Side-chain substitutions in a minibinder against Mini-ribonuclease 3

The target was Mini-ribonuclease 3, with the sequence: MDNQQDNHIKLLNPLTLAYMGDAVLDQYVRTYIVLKLKSKPNKLHQMSKKYVSAKSQAQTLEYLMEQEWFTDEEMDILKRGRNAKSHTKAKNTDVQTYRKSSAIEAVIGFLYLEKREERLEALLNKIITIVNER

The starting minibinder had the sequence: MRELRRRQAELAAEVIREGFSFDEQQLAFMILYILRRLLDDHDDFSRESRRRLFREMRRLLRRARRSSDPDFRRLVRELRRLRRRLRRAIRAAQ

All structures and outcomes described here are unverified predictions, computed rather than measured.

The first step introduced Y33P, D41A and E48R into the starting binder, the initial baseline. On the binder's second helix, Tyr33 lay against target Leu15, Ala18, Tyr19, Tyr98 and Ser102 and hydrogen-bonded to Glu105, while Asp41 touched target Ser53 and Ala54, bonding to the latter's backbone. Glu48, on the third helix, grazed target Asp94. For predicted binding, the combination was very harmful. No reliable pose emerged, plausibly because proline both removed the ring and disturbed the helix. The baseline was retained, as after any step that brought no improvement.

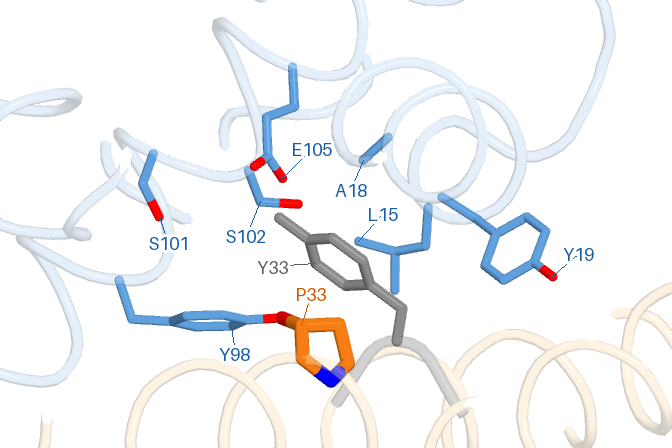
Y33P beside target Leu15, Tyr19, Tyr98 and Glu105, with the old side chain gray, the new one orange and target residues blue. Dashes in these pictures mark polar contacts in a single prediction; the text follows the consensus of the predictions, so the two can differ.

The next step combined F29L, D41Y and F45Y. Binder Phe29 had rested on target Tyr19, Asp41 on Ser53 and Ala54, and the loop residue Phe45 on Ala54, Thr97 and Tyr98. Relative to the baseline, predicted affinity was greatly lowered. Leu29 kept its partner, but Tyr41 turned to target Lys49 and Val52 without the backbone bond, and Tyr45 lost Thr97. Binder Arg37 also shifted away from target Ala54 and Tyr98, suggesting that the added bulk rearranged this region.

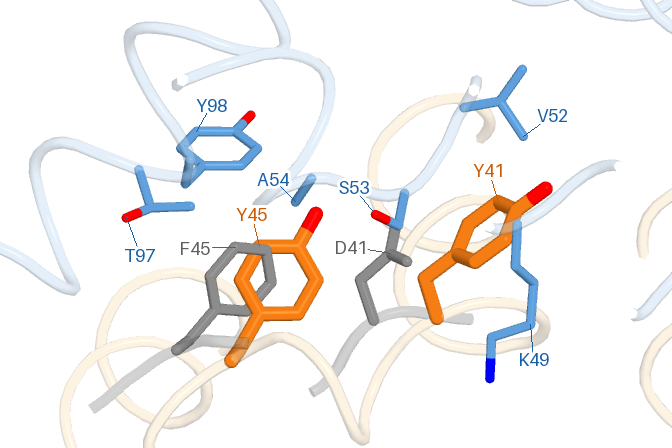
D41Y and F45Y near target Lys49, Val52, Ala54 and Tyr98.

Q26F, L32E and D44N all fell on the second helix. Gln26 had hydrogen-bonded to target Thr16 and the Asn13 backbone, Leu32 had brushed Tyr19, and Asp44 had bonded to the backbone of Ala54 and Lys55. Upon these substitutions, the complex was predicted to form far less readily. No dependable pose was found, but phenylalanine's inability to supply glutamine's hydrogen bonds may have contributed.

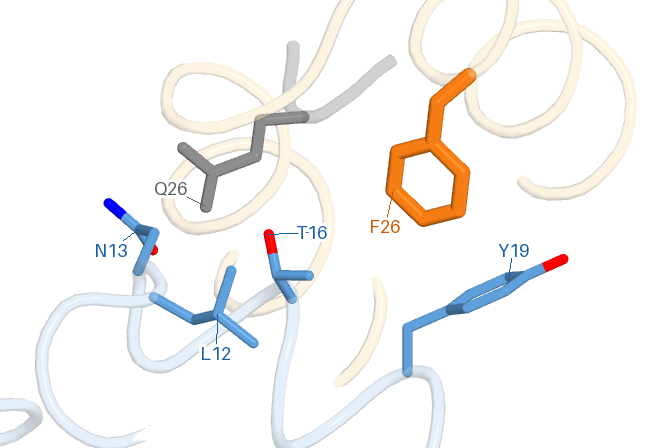
Q26F, laid onto the earlier pose, near target Leu12, Asn13 and Thr16.

R37K was made alone. Binder Arg37 had lain against target Ala54 and Tyr98, hydrogen-bonded to Gln57 and Ser101, and formed a salt bridge with Glu105. Compared with the baseline, the variant showed a large loss of predicted affinity and could not be placed confidently. Since lysine preserved the charge, the site probably depended on arginine's reach and its flat guanidinium group, which can donate hydrogen bonds in several directions.

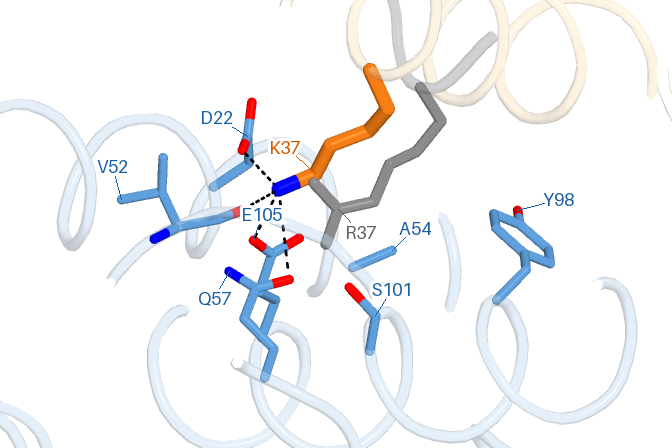
R37K among target Ala54, Gln57, Tyr98, Ser101 and Glu105.

M30Q, S49T and M57A followed. Binder Met30 had touched target Asn13 and Leu15, Ser49 had bonded to the Asp94 backbone, and Met57 had no steady partner. For predicted binding, the set was beneficial, and it became the baseline. Gln30 kept methionine's contacts and added a hydrogen bond to target Thr16, while Thr49 settled against Val95. An amide at a polar edge and a methyl group beside valine both made chemical sense, although no substitution could be credited separately.

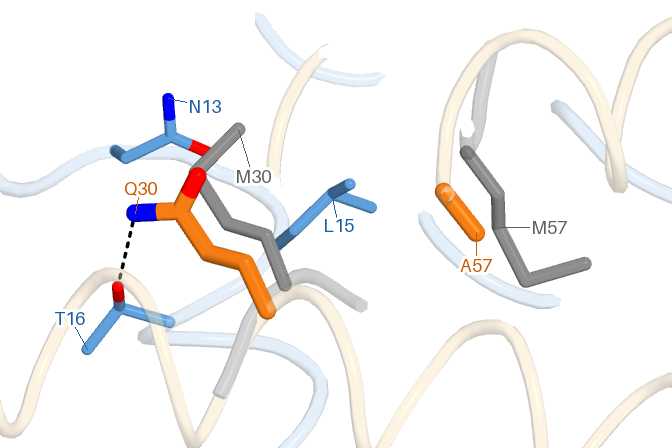
M30Q and M57A, with target Asn13, Leu15 and Thr16.

Consider next Q26N, D40R and L53A. Binder Gln26 had bonded to target Thr16, the Asp40 backbone to Lys49, and Leu53 had rested on Tyr98. Predicted affinity fell far below the baseline. Asn26 still made hydrogen bonds, and Arg40 gained salt bridges with target Asp22 and Glu105. However, Ala53 hardly reached target Tyr98, and binder Tyr33 lost that ring too. The new polar contacts apparently could not compensate for the looser packing.

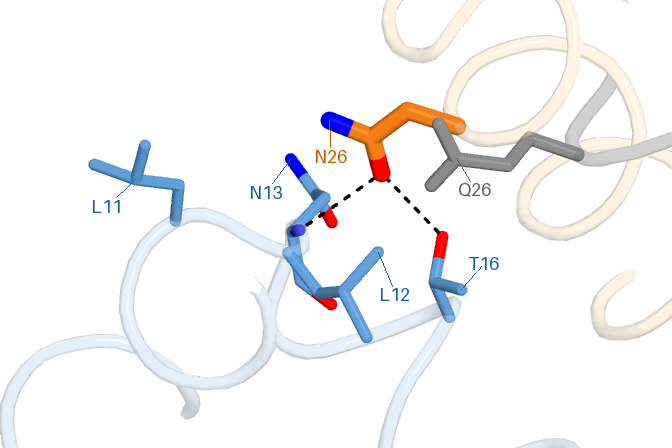
Q26N near target Leu12, Asn13 and Thr16.

Another step brought R36H, D41N and F45M. Binder Arg36 had formed a salt bridge with target Asp22, Asp41 had held the Ala54 backbone, and Phe45 had covered Ala54 and Tyr98. With these substitutions, the modelled complex formed much less readily, and its geometry was uncertain. Removing two charges and an aromatic ring together left the cause unresolved.

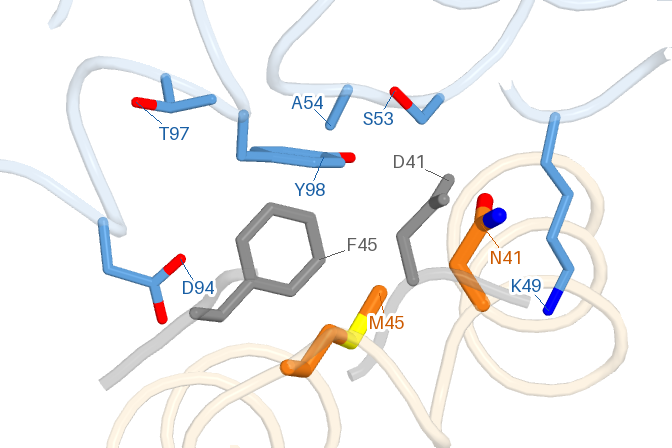
D41N and F45M near target Ser53, Ala54 and Tyr98.

Y33W came with S46H and T49N. Binder Tyr33 had occupied its site between target Leu15, Tyr19 and Tyr98, Ser46 in the loop had bonded to Asp94, and Thr49 had touched Val95. Against the baseline, this binder showed a steep loss of predicted affinity, with no trustworthy pose. Tryptophan may have been too broad for the site and lacked the hydroxyl for target Glu105, though the other substitutions could also have mattered.

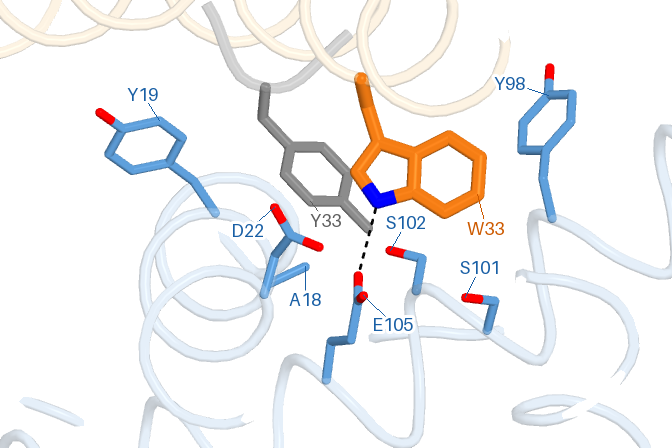
Y33W among target Ala18, Tyr19, Tyr98 and Glu105.

F29Y, Q30I and R37M altered the binder residues that had met target Tyr19, Thr16 and Glu105, respectively. For predicted binding, they were severely harmful. The binder shifted, bringing Tyr29 against target Met20 and Leu113, while Ile30 made only glancing contact and Met37 had no steady partner. Losing the polar groups at positions 30 and 37 probably removed bonds that had fixed its orientation.

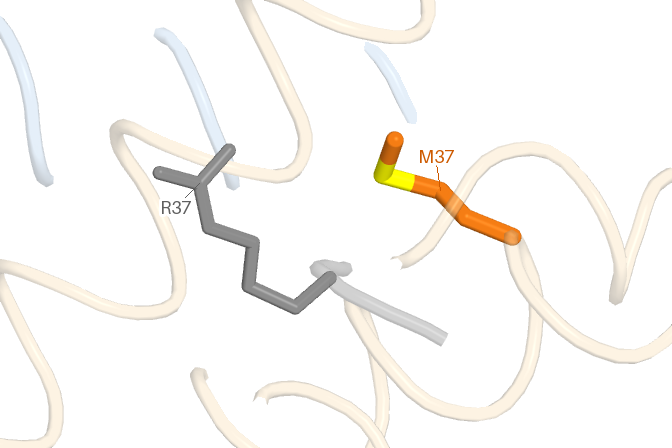
R37M, with the old binder laid onto the new pose and no target residue close enough to draw.

The following step joined D41M, F45L and L53R. Binder Asp41 had bonded to the target's Ala54 backbone, and Phe45 and Leu53 had both touched Tyr98. Relative to the baseline, computed affinity was sharply lowered. All three replacements contacted target Tyr98, but the backbone bond disappeared and binder Tyr33 lost its contact with that ring. Simply surrounding the target tyrosine seemed a poor substitute for the earlier fit.

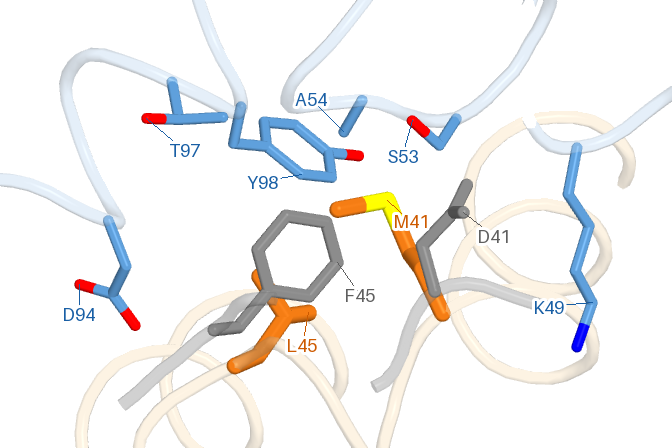
D41M and F45L near target Ser53, Ala54 and Tyr98.

L32K, Y33L and F45D were then made together. Binder Leu32 had only skimmed target Tyr19, whereas Tyr33 and Phe45 had both pressed against Tyr98. After these substitutions, the complex was expected to form far less readily. No reliable pose remained, perhaps because both aromatic partners of target Tyr98 had gone.

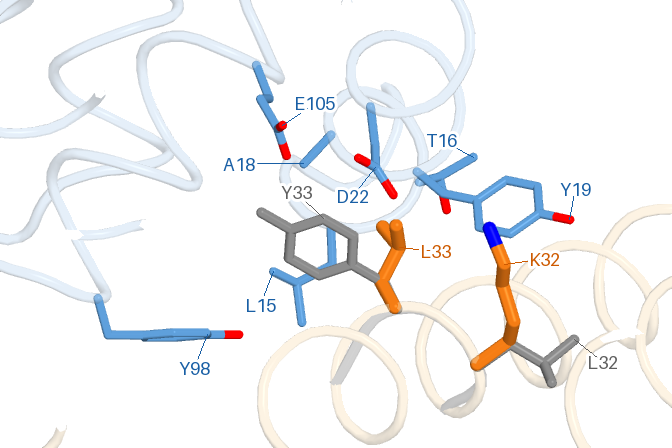
Y33L and L32K, laid onto the earlier pose, near target Leu15, Tyr19 and Tyr98.

Y33V, R36H and S46Y replaced the binder residues bonded to target Glu105, Asp22 and Asp94, respectively. In comparison to the baseline, the variant showed a large predicted loss of affinity and had no well-defined placement. Valine could hardly have filled the tyrosine's space, and histidine, shorter than arginine and mostly neutral, was probably a poor partner for target Asp22.

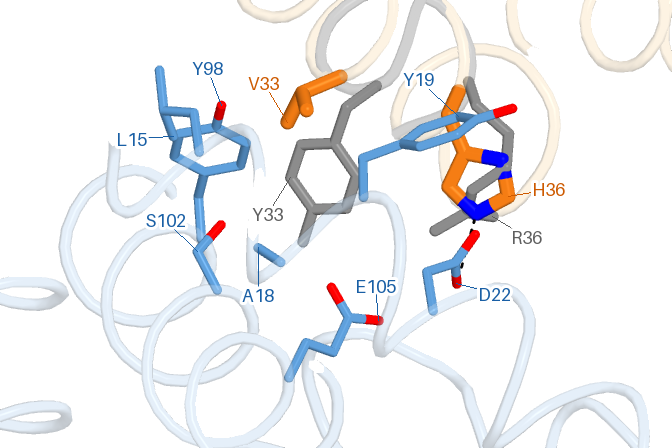
Y33V and R36H near target Tyr19, Asp22, Tyr98 and Glu105.

A12D changed a residue on the binder's first helix that had scarcely reached target Tyr19. For predicted binding, this substitution was beneficial, and it joined the baseline. Asp12 both touched the tyrosine and hydrogen-bonded to it. A carboxylate is a good acceptor for a phenolic hydroxyl, and with nothing else changed, this new bond was the likely source of the gain.

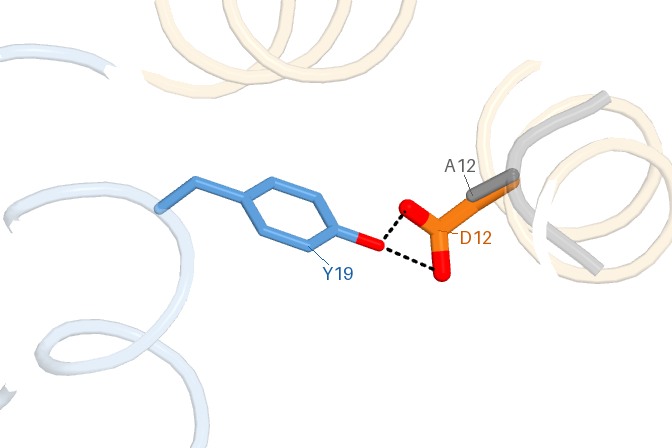
A12D beside target Tyr19.

Next came R5G, Q30N and R52Y. Binder Arg5 and Arg52 had grazed target His45 and Val95, respectively, and Gln30 had touched Asn13 and Leu15 while bonding to Thr16. Predicted affinity was lowered relative to the baseline. Yet Asn30 bonded to target Asn13 and Thr16, and Tyr52 rested on Val95, so the new contacts did not explain the result. Glycine may have destabilized the first helix.

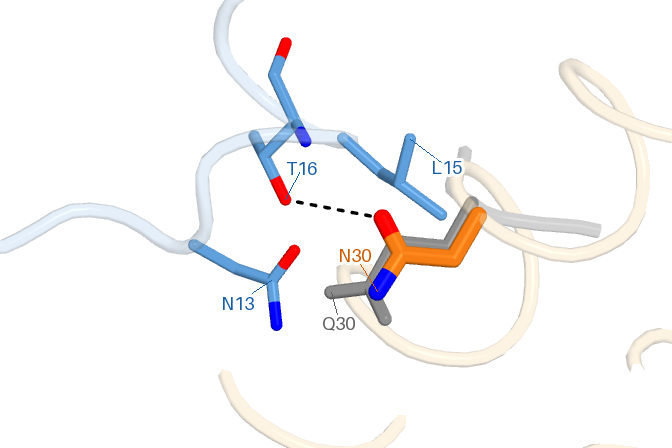
Q30N near target Asn13, Leu15 and Thr16.

I16M, R36E and D40N followed. Binder Ile16 and Asp40 had lightly touched target Tyr19 and Lys49, respectively, while Arg36 had paired with Asp22. Upon these substitutions, the modelled complex formed less readily. Met16 remained peripheral and Asn40 had no steady contact, but Glu36 placed a negative charge beside target Asp22. Exchanging attraction for repulsion was the most plausible cause.

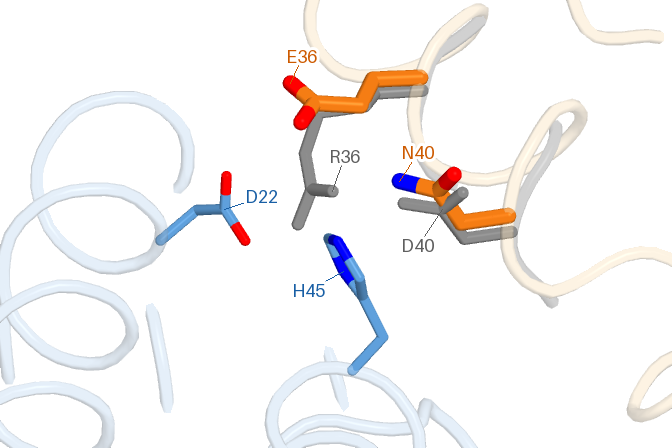
R36E and D40N with target Asp22 and His45.

E56M replaced a third-helix residue that had just reached target Leu15. Compared with the baseline, the binder showed essentially no change in predicted affinity, and the substitution was not kept. Met56 only brushed target Leu15 and Tyr98, probably burying too little surface to matter.

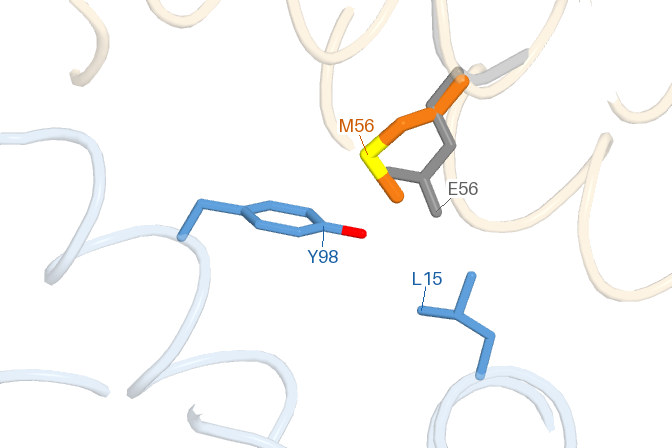
E56M near target Leu15 and Tyr98.

R5Y, R37L and D44L were also tried. Binder Arg5 had skimmed target His45, Arg37 had bonded to Gln57, Ser101 and Glu105, and Asp44 had held the backbone of Ala54 and Lys55. For predicted binding, the set was very harmful. Tyr5 found no steady partner, Leu37 kept only target Tyr98, and Leu44 made slight contact, while binder Arg36 lost its salt bridge. The likely reason was that leucine could replace neither group of polar bonds.

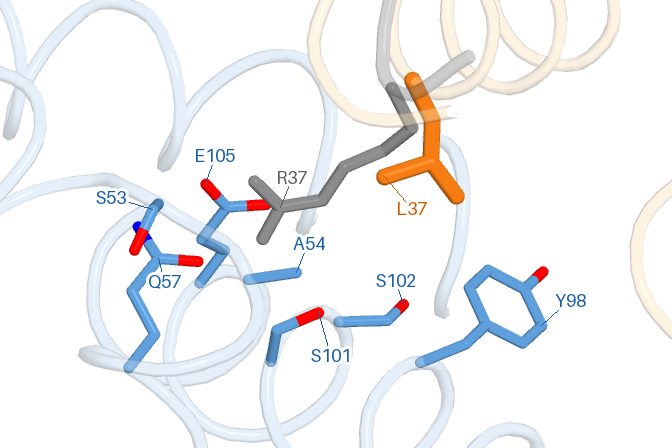
R37L among target Gln57, Tyr98, Ser101 and Glu105.

Consider I16S, F22W and F45S. Binder Ile16 had grazed target Tyr19, Phe22 had rested on Leu12, and Phe45 on Ala54 and Tyr98. Expected affinity dropped below the baseline. Ser16 and Trp22 kept similar contacts, but Ser45 merely brushed target Asp94, and nearby binder Asp41 and Asp44 lost part of their grip. The phenylalanine ring had probably helped to seat this whole segment.

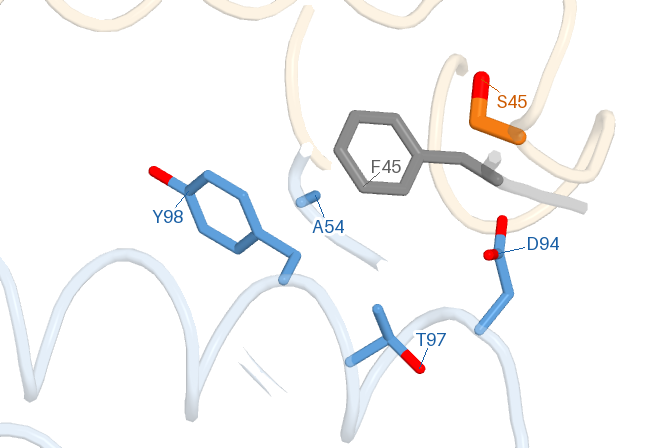
F45S near target Ala54, Asp94 and Tyr98.

D12A, F22E and R65E were applied together. Binder Asp12 had bonded to target Tyr19, Phe22 had covered Leu12, and Arg65 had no steady partner. With these substitutions, the complex was predicted to form less readily. Ala12 and Glu22 hardly reached their partners, and Glu65 stayed out of contact. The loss agreed with the earlier benefit of Asp12, although replacing a hydrophobic ring with a charge beside leucine may have added to it.

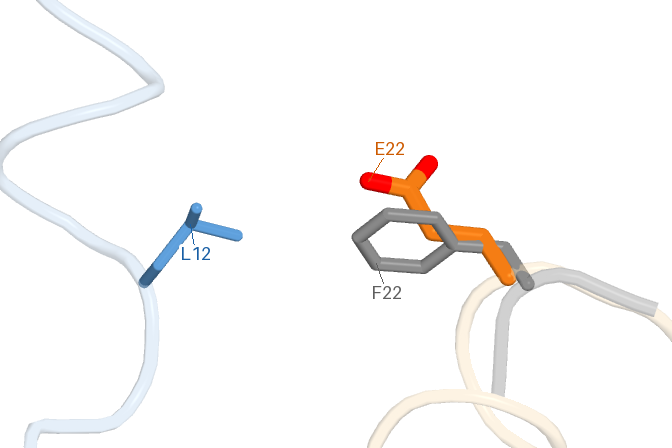
F22E beside target Leu12.

The best design carried A12D, M30Q, S49T and M57A. It had a confidently modelled interface and was predicted to bind far better than the starting design. Its sequence was: MRELRRRQAELDAEVIREGFSFDEQQLAFQILYILRRLLDDHDDFSRETRRRLFREARRLLRRARRSSDPDFRRLVRELRRLRRRLRRAIRAAQ

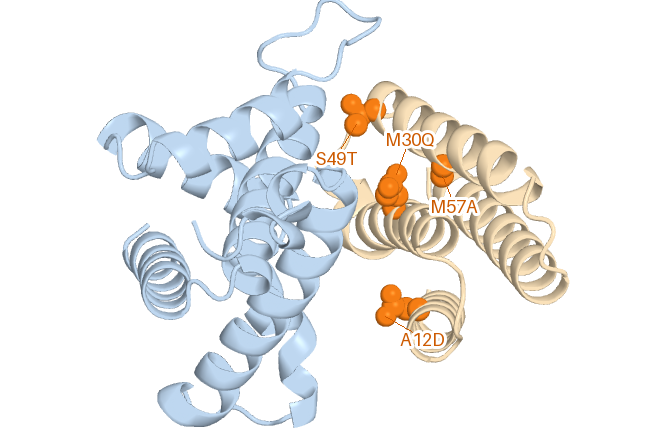
The final complex, with the target pale blue, the binder pale orange and the side chains that differ from the start as orange spheres.

The predictions favored an interface carried by the binder's second helix and the loop after it. The clearest requirement was arginine at position 37, reaching target Gln57, Ser101 and Glu105, where even lysine fell short. Tyrosine at 33 appeared similarly important for packing among target Leu15, Tyr19 and Tyr98 while bonding to Glu105, although it was never changed alone.

Around this center, the predictions favored aspartate at binder position 12 for target Tyr19. Combined substitutions gave less direct support for glutamines at 26 and 30 near target Thr16, arginine at 36 opposite Asp22, aspartates at 41 and 44 along the backbone of Ala54 and Lys55, and serine and threonine at 46 and 49 beside Asp94 and Val95. Hydrophobic side chains suited binder positions 22, 29, 45 and 53, facing target Leu12, Tyr19 and Tyr98. The changes to avoid were a negative charge facing target Asp22, hydrophobic replacements for the polar anchors, and smaller side chains around target Tyr98, even when new polar contacts appeared elsewhere.